Shaping a nanobody against TusB

The nanobody covers a surface of TusB, a sulfurtransferase complex subunit from Endozoicomonadaceae, where helices, strands and loops bring together acidic, polar and hydrophobic side chains. All structures and binding effects here are computed, not measured, and may be mistaken.

Target sequence: MAILHLINKPGEPINLCQRTLTSGDGILLLEDGIYLLNSNTSLLSTLTENHSIYFLDNDHRARGTLVHVKNIIAVDYAQFVDLTICYDHVISWF

Starting nanobody: DVQLVESGGGLVQPGGSLRLSCAASESIFRSKLMAWYRQGPGEQRELVAVISKRGTALYADSVKGRFTISRDNAKNMVYLLMSNLRPEDTAVYYCNRPYLDPWGQGTQVTVSS

Predicted complex (target, then binder):
């Protein structure tokens, strides 16, 4: 069972999410969760070793963040919807 | 019990092309997502491209516009067409479900002048 975890803000949500991650789970950053690309570079880089990490490109561009983490994937809204269908469950850490 | 067989690698000159193939057991291919990865010497395994069962393809920025992922659901095959190859594309290439054990042996791609 693969879960897509949605993170929409910095702070505790990513830490709580990390405790539940299992093999095959993905993480998607949206809204203010985009700031993790800059504030949590080391954690995200470690997570990419075992998890797909995605970010909503519209939210990234709106905030002017920088992508320093390798091996993560920008998605548009249509691709985001497809991803939610491709995982068995979606969990929001809002 | 789980089979993943990557093939199609080789030695190619810069600017060249290769088509990688992945044969997956039916149990693996039922996955809604399949992906290609690569690992260069002394580097971490890097996600290259992802394809959904419906055919939606996603690419890492480093290969966007040069690589094309595709799948043939009837044959349980995933492909990676690599064009305009560069020396930095040199790596062992793997296909799999996203980040799930076990992994195949991979196929070596070497791009050298």
């Amino acid at each position: 069972m693969a879960i897509l975890h949605l993170i929409n803000k910095p702070g505790e949500p990513i830490n709580l999410c990390q405790r539940t991650l299992t093999s095959g789970d993905g993480i998607l950053l949206l809204e203010d969760g985009i700031y993790l690309l800059n504030s949590n570079t080391s954690l995200l880089s470690t997570l990419t070793e075992n998890h797909s990490i995605y970010f909503l490109d519209n939210d990234h561009r709106a905030r002017g963040t920088l992508v320093h983490v390798k091996n993560i994937i920008a998605v548009d809204y249509a691709q985001f919807v497809d991803l939610t269908i491709c995982y068995d469950h979606v969990i929001s850490w809002f | 019990d789980v089979q993943l067989v990557e093939s199609g690698g080789g030695l190619v000159q810069p600017g060249g092309s290769l088509r990688l193939s992945c044969a997956a057991s039916e149990s693996i291919f039922r996955s809604k997502l399949m992906a290609w990865y690569r690992q260069g010497p002394g580097e971490q395994r890097e996600l290259v491209a992802v394809i959904s069962k419906r055919g939606t393809a996603l690419y890492a920025d480093s290969v966007k516009g040069r690589f094309t992922i595709s799948r043939d659901n009837a044959k349980n095959m995933v492909y990676l067409l690599m064009s305009n190859l560069r020396p930095e594309d040199t790596a062992v290439y793997y296909c799999n479900r996203p980040y799930l054990d076990p992994w195949g042996q991979g196929t070596q791609v070497t791009v050298s002048s």

Numbering runs sequentially along each chain, without an antibody numbering scheme. Substitutions are always in the binder. Each candidate is made from the template, the best design so far, and compared with it.

1. What does K32R+T56H do? Predicted binding is weaker. In CDR1, Lys32 rests against the target's Cys86, whereas arginine only skims that region. In CDR2, histidine keeps Thr56's hydrogen bond to the target's Asp82. The looser CDR1 contact may matter, but neither substitution is tested alone.

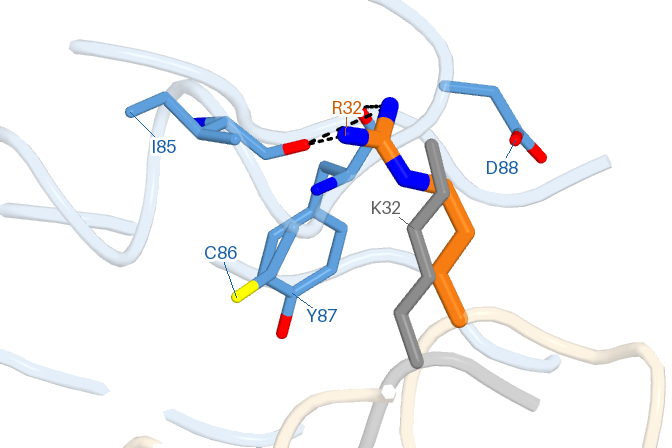
K32R beside target residues Ile85 to Asp88, with the old side chain gray, the new one orange and the target blue. Dashes in these pictures mark polar contacts in a single prediction; the discussion ignores those that don't recur across predictions.

2. How does Y99R fare? It scores below the template. Tyr99, in CDR3, lies along target residues Glu49 to Ser52 and hydrogen-bonds to the Thr48 backbone. Arginine gains a backbone hydrogen bond to the target's Ser23 but loses Thr48, Glu49 and Ser52, suggesting that this patch prefers a flat ring.

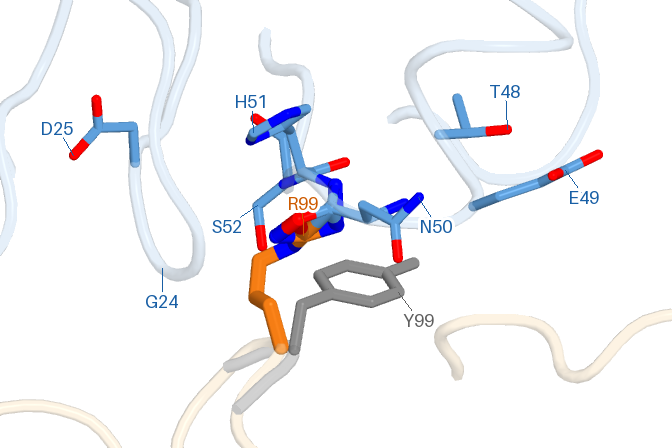
Y99R with target residues Gly24 and Thr48 to Ser52.

3. What happens with Y99W? Predicted binding is stronger, and this becomes the template. Tryptophan covers the same target stretch as tyrosine, trading the Thr48 hydrogen bond for one to the target's Ser52. Its broader ring probably fits better, and the binder's framework Glu46 also gains a hydrogen bond to the target's Asn71.

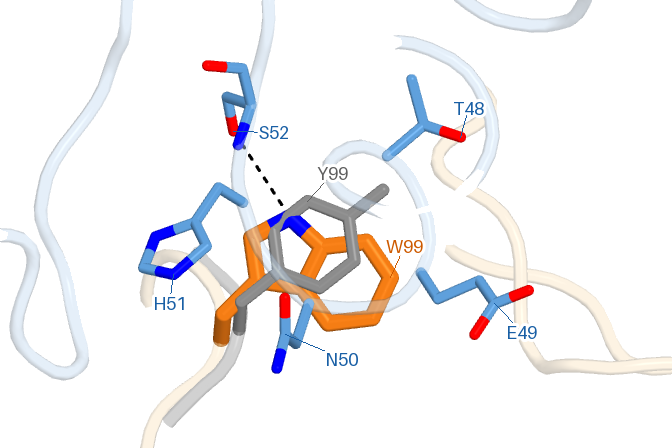
Y99W with target residues Thr48 to Ser52.

4. Does T56N help? No, it scores below the template. Asparagine still hydrogen-bonds to the target's Asp82 but loses threonine's packing against Gln79. The hydrogen bond alone seems insufficient at this position.

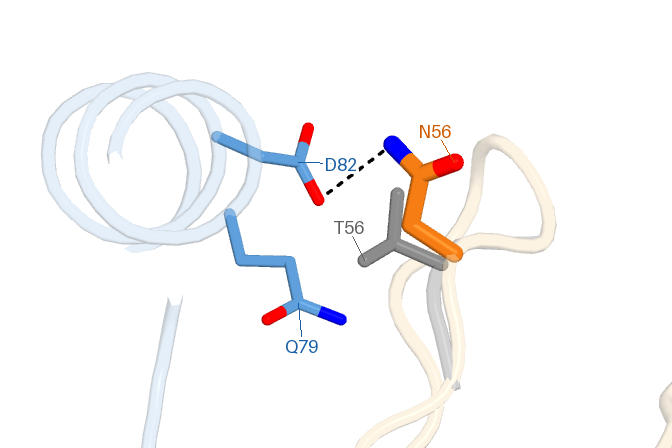
T56N with the target's Gln79 and Asp82.

5. What follows from L33G+T56I+Y59S? Predicted binding is much weaker, and no reliable complex emerges. Glycine removes the CDR1 leucine that lies against the target's Leu83, Cys86 and Tyr87, while isoleucine cannot form a side-chain hydrogen bond to Asp82. Serine replaces a CDR2 tyrosine that only grazes the target's Ile73. Any of these could contribute.

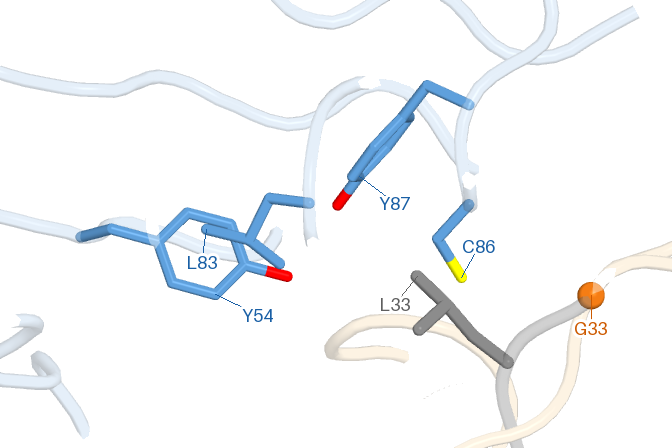
L33G with the target's Tyr54, Leu83, Cys86 and Tyr87.

6. Where does R54Y+L100R land? It scores about level with the template, which stays. In CDR2, Arg54's salt bridge to the target's Asp82 gives way to tyrosine packing on Ile85 and Cys86. In CDR3, arginine sits against the target's Ser23 and Gly24, as leucine does. The new packing may offset the lost salt bridge.

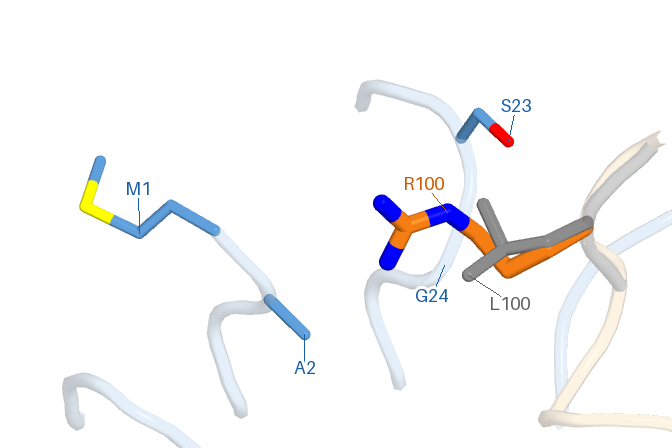
L100R with the target's Met1, Ala2, Ser23 and Gly24.

7. What is the effect of K32Y+Y59F? Predicted binding is far weaker. Tyrosine still meets the target's Cys86, and phenylalanine still grazes Ile73. The pair removes a positive charge and a hydroxyl from the binder, but the contacts do not explain the drop.

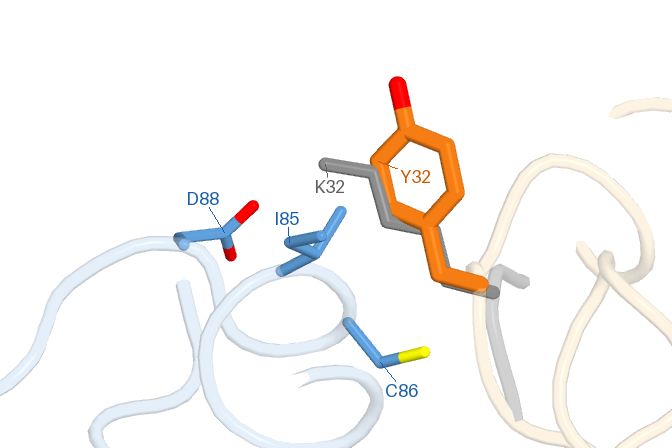
K32Y with the target's Ile85, Cys86 and Asp88.

8. How does R30S+W99R compare? It scores far below the template. Position 30, in CDR1, has no lasting target contact with either side chain. Arg99 leaves tryptophan's patch and merely brushes the target's Met1 and Ala2. Losing the ring is the likelier cause, consistent with candidate 2.

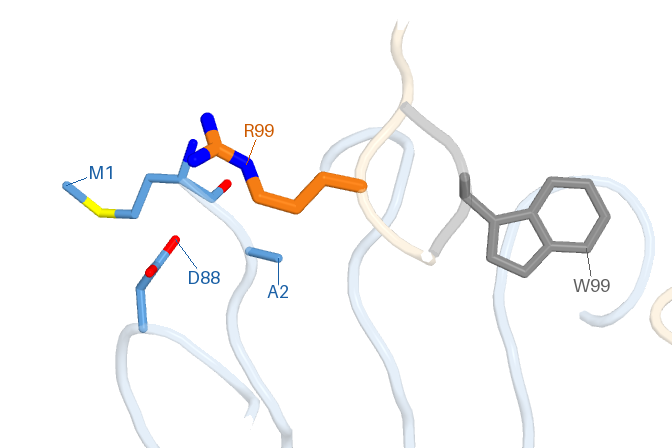
W99R with the target's Met1, Ala2 and Asp88, the old binder laid onto the new pose.

9. What comes of L33W+T56K+Y59L? Predicted binding is much weaker, with no dependable placement on the target. Tryptophan may be too bulky for Leu33's place beside the target's Leu83, Cys86 and Tyr87. However, Thr56, which bonds to Asp82, and the peripheral Tyr59 change too, so the cause remains open.

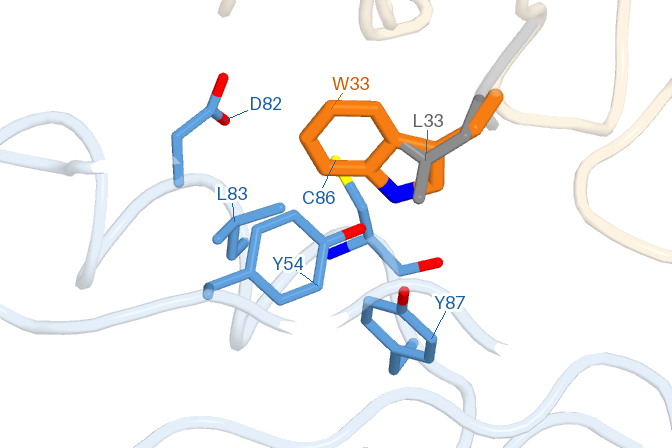
L33W with the target's Tyr54, Asp82, Leu83, Cys86 and Tyr87, the variant laid onto the earlier design's pose.

10. What about Y59T+L100F? This candidate scores well below the template. Phe100 keeps leucine's contact with the target's Gly24 but loses Ser23, while Thr59 grazes Ile73 as before. Such small contact changes hardly account for the result; Tyr59 might instead support the nanobody's own structure.

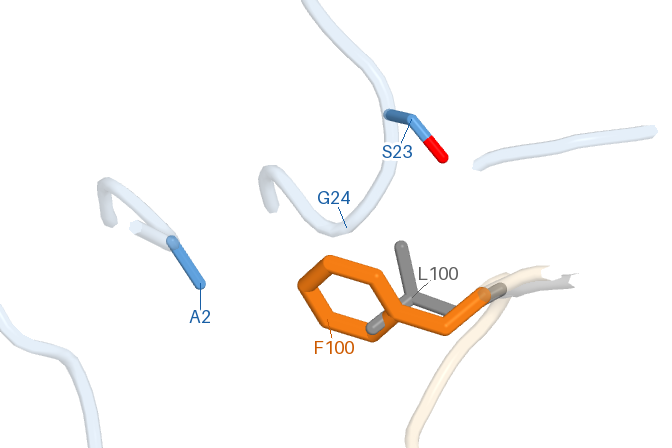
L100F with the target's Ala2, Ser23 and Gly24.

11. What does L33V+R54W+W99Q do? Predicted binding is far weaker, and the binder finds no convincing position. The substitutions shorten Leu33, remove the salt bridge to the target's Asp82 and take away the ring at 99. Candidate 6 tolerates losing that bridge, so the other two losses, or tryptophan's bulk at 54, seem likelier causes.

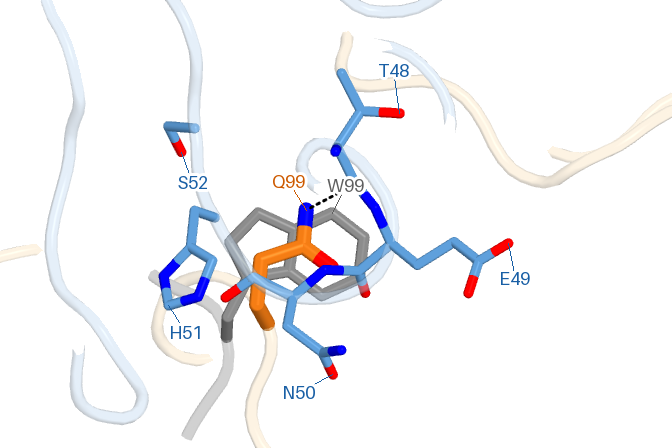
W99Q with target residues Thr48 to Ser52.

12. How does L100R fare alone? Predicted binding is essentially unchanged, and the template stays. Arginine keeps the target's Gly24 but loses Ser23, which gains a backbone hydrogen bond with the binder's Trp99. Read alongside candidate 6, this suggests that R54Y is also roughly neutral.

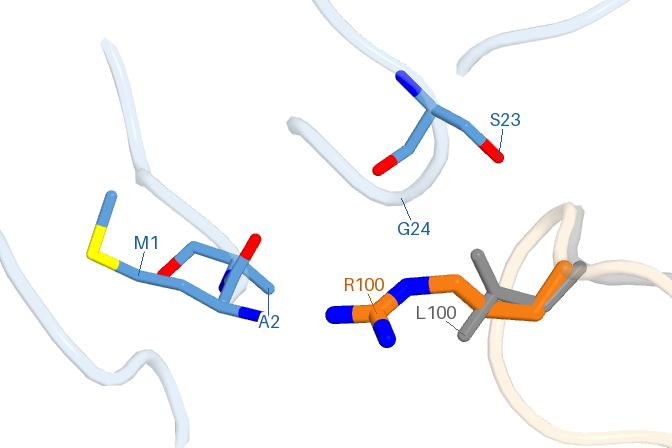
L100R with the target's Met1, Ala2, Ser23 and Gly24.

13. What happens with L58M+P98D+L100R? It scores above the template and replaces it. In CDR2, methionine keeps leucine's contacts with the target's Val75, Gln79 and Leu83 but loses Tyr54 and Ile73. The binder's Val50 now meets Ile73, and its Ala57 gains a backbone hydrogen bond to Gln79. In CDR3, Asp98 packs against the target's Gly24, which proline only brushes, and Arg100 covers Ser23 and Gly24. Flexible methionine may let CDR2 settle better, but the gain cannot be assigned to one substitution.

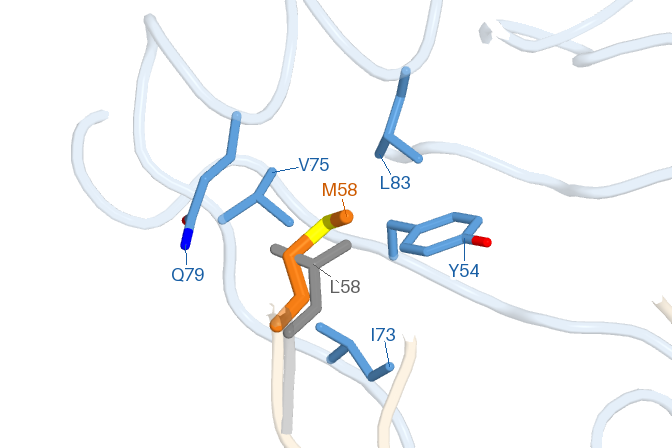
L58M with the target's Tyr54, Ile73, Val75, Gln79 and Leu83.

14. Where does R54Y+T56R land? Predicted binding is stronger, making this the template. The salt bridge to the target's Asp82 passes from binder position 54 to 56, where arginine keeps threonine's packing on Gln79 and Asp82 and also reaches Ala78. The new tyrosine rests on the target's Ile85. Together they probably cover the helix more fully while keeping the charge pair.

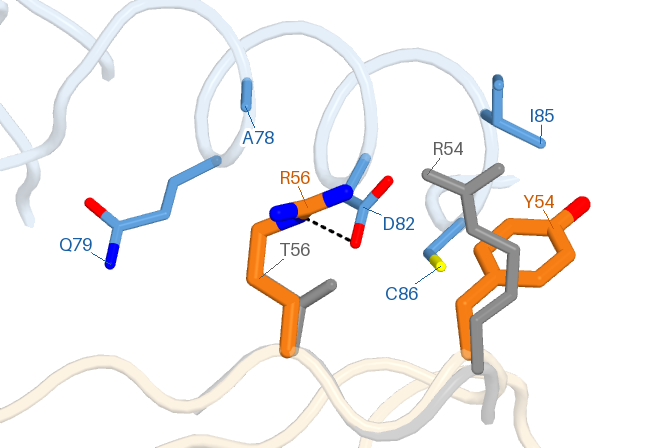
T56R and R54Y with the target's Ala78, Gln79, Asp82, Ile85 and Cys86.

15. What is the effect of S52K+Y59I? It scores far below the template. Lysine turns the hydrogen bond from CDR2's Ser52 to the target's Asp82 into a salt bridge and reaches Cys86. Yet the binder's Leu33, Tyr54 and Met58 lose the target's Leu83, Ile85 and Val75, respectively. Lysine may crowd the interface, although replacing Tyr59, whose slight Ile73 contact survives, could also be responsible.

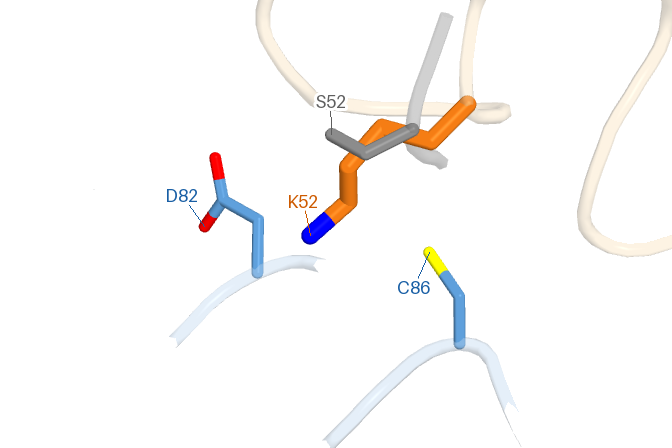
S52K with the target's Asp82 and Cys86.

16. How does L33D+R100F compare? Predicted binding is much weaker, with no trustworthy complex. Aspartate puts a charge where leucine meets the target's largely hydrophobic Leu83, Cys86 and Tyr87, which is plausibly costly. Phenylalanine replaces the arginine beside Ser23 and Gly24 and may share the blame.

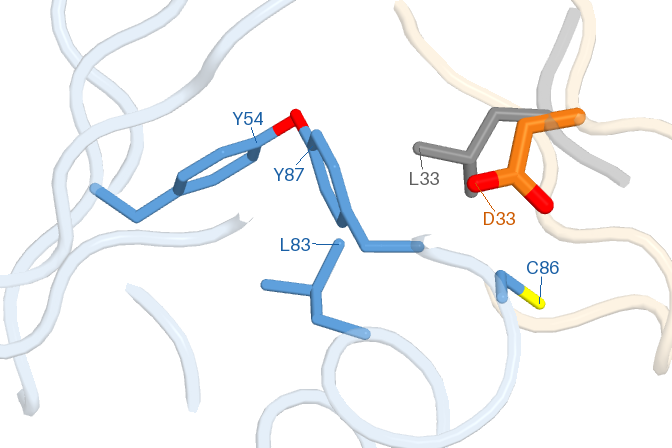
L33D with the target's Tyr54, Leu83, Cys86 and Tyr87, the variant laid onto the earlier design's pose.

17. What follows from R56Y? It scores about the same as the template, which stays. Tyrosine loses the salt bridge but still covers the target's Ala78, Gln79 and Asp82. The binder's Lys32 gains a hydrogen bond to the Ile85 backbone, and its Tyr54 reaches Cys86. Covering the helix may therefore matter as much as charge.

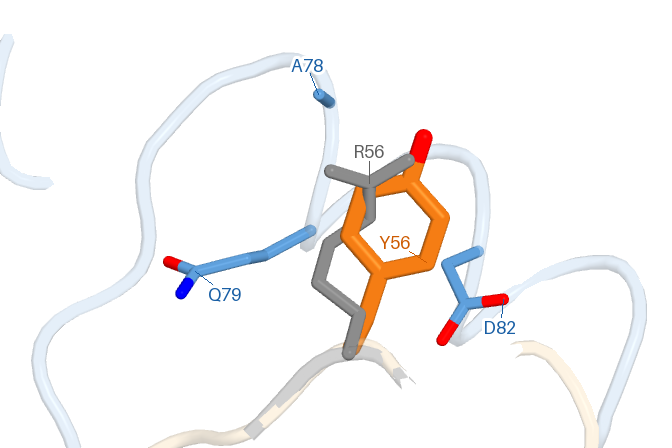
R56Y with the target's Ala78, Gln79 and Asp82.

The best design overall is candidate 14, carrying R54Y+T56R+L58M+P98D+Y99W+L100R. Its interface is confidently modelled, and its predicted binding is far stronger than the starting nanobody's.

Final nanobody: DVQLVESGGGLVQPGGSLRLSCAASESIFRSKLMAWYRQGPGEQRELVAVISKYGRAMYADSVKGRFTISRDNAKNMVYLLMSNLRPEDTAVYYCNRDWRDPWGQGTQVTVSS

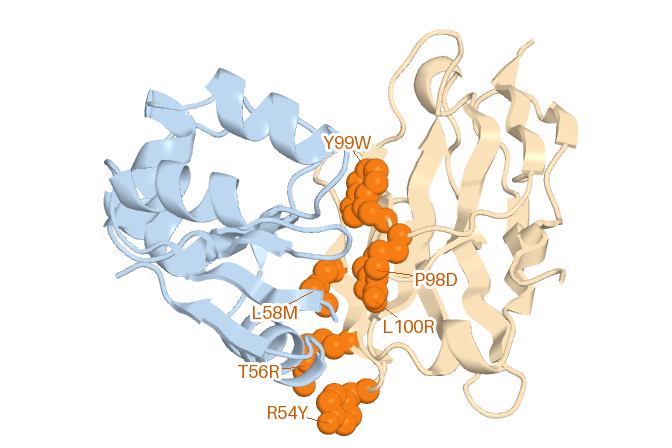
The final complex, with the target pale blue, the binder pale orange and side chains that differ from the start as orange spheres.

The predictions favor a binder that covers both the target's helical face around Asp82 and its stretch from Glu49 to Ser52. That stretch suits a large aromatic at binder position 99, tryptophan best among those tried. The helix suits arginine or tyrosine at 56, spanning Ala78, Gln79 and Asp82, with tyrosine at 54 beside Ile85 and a small serine at 52 bonding to Asp82. Hydrophobic Leu33 and Met58 cover the target's Leu83 and its neighbors. Near the target's Gly24, the best design has Asp98, and position 100 accepts leucine or arginine.

The predictions disfavor arginine at 99 and asparagine at 56. They also argue for keeping the binder's Lys32, Leu33, Ser52 and Tyr59 and avoiding phenylalanine at 100, though those changes are tested only in combinations. An added salt bridge appears to be a poor trade when the surrounding packing is lost.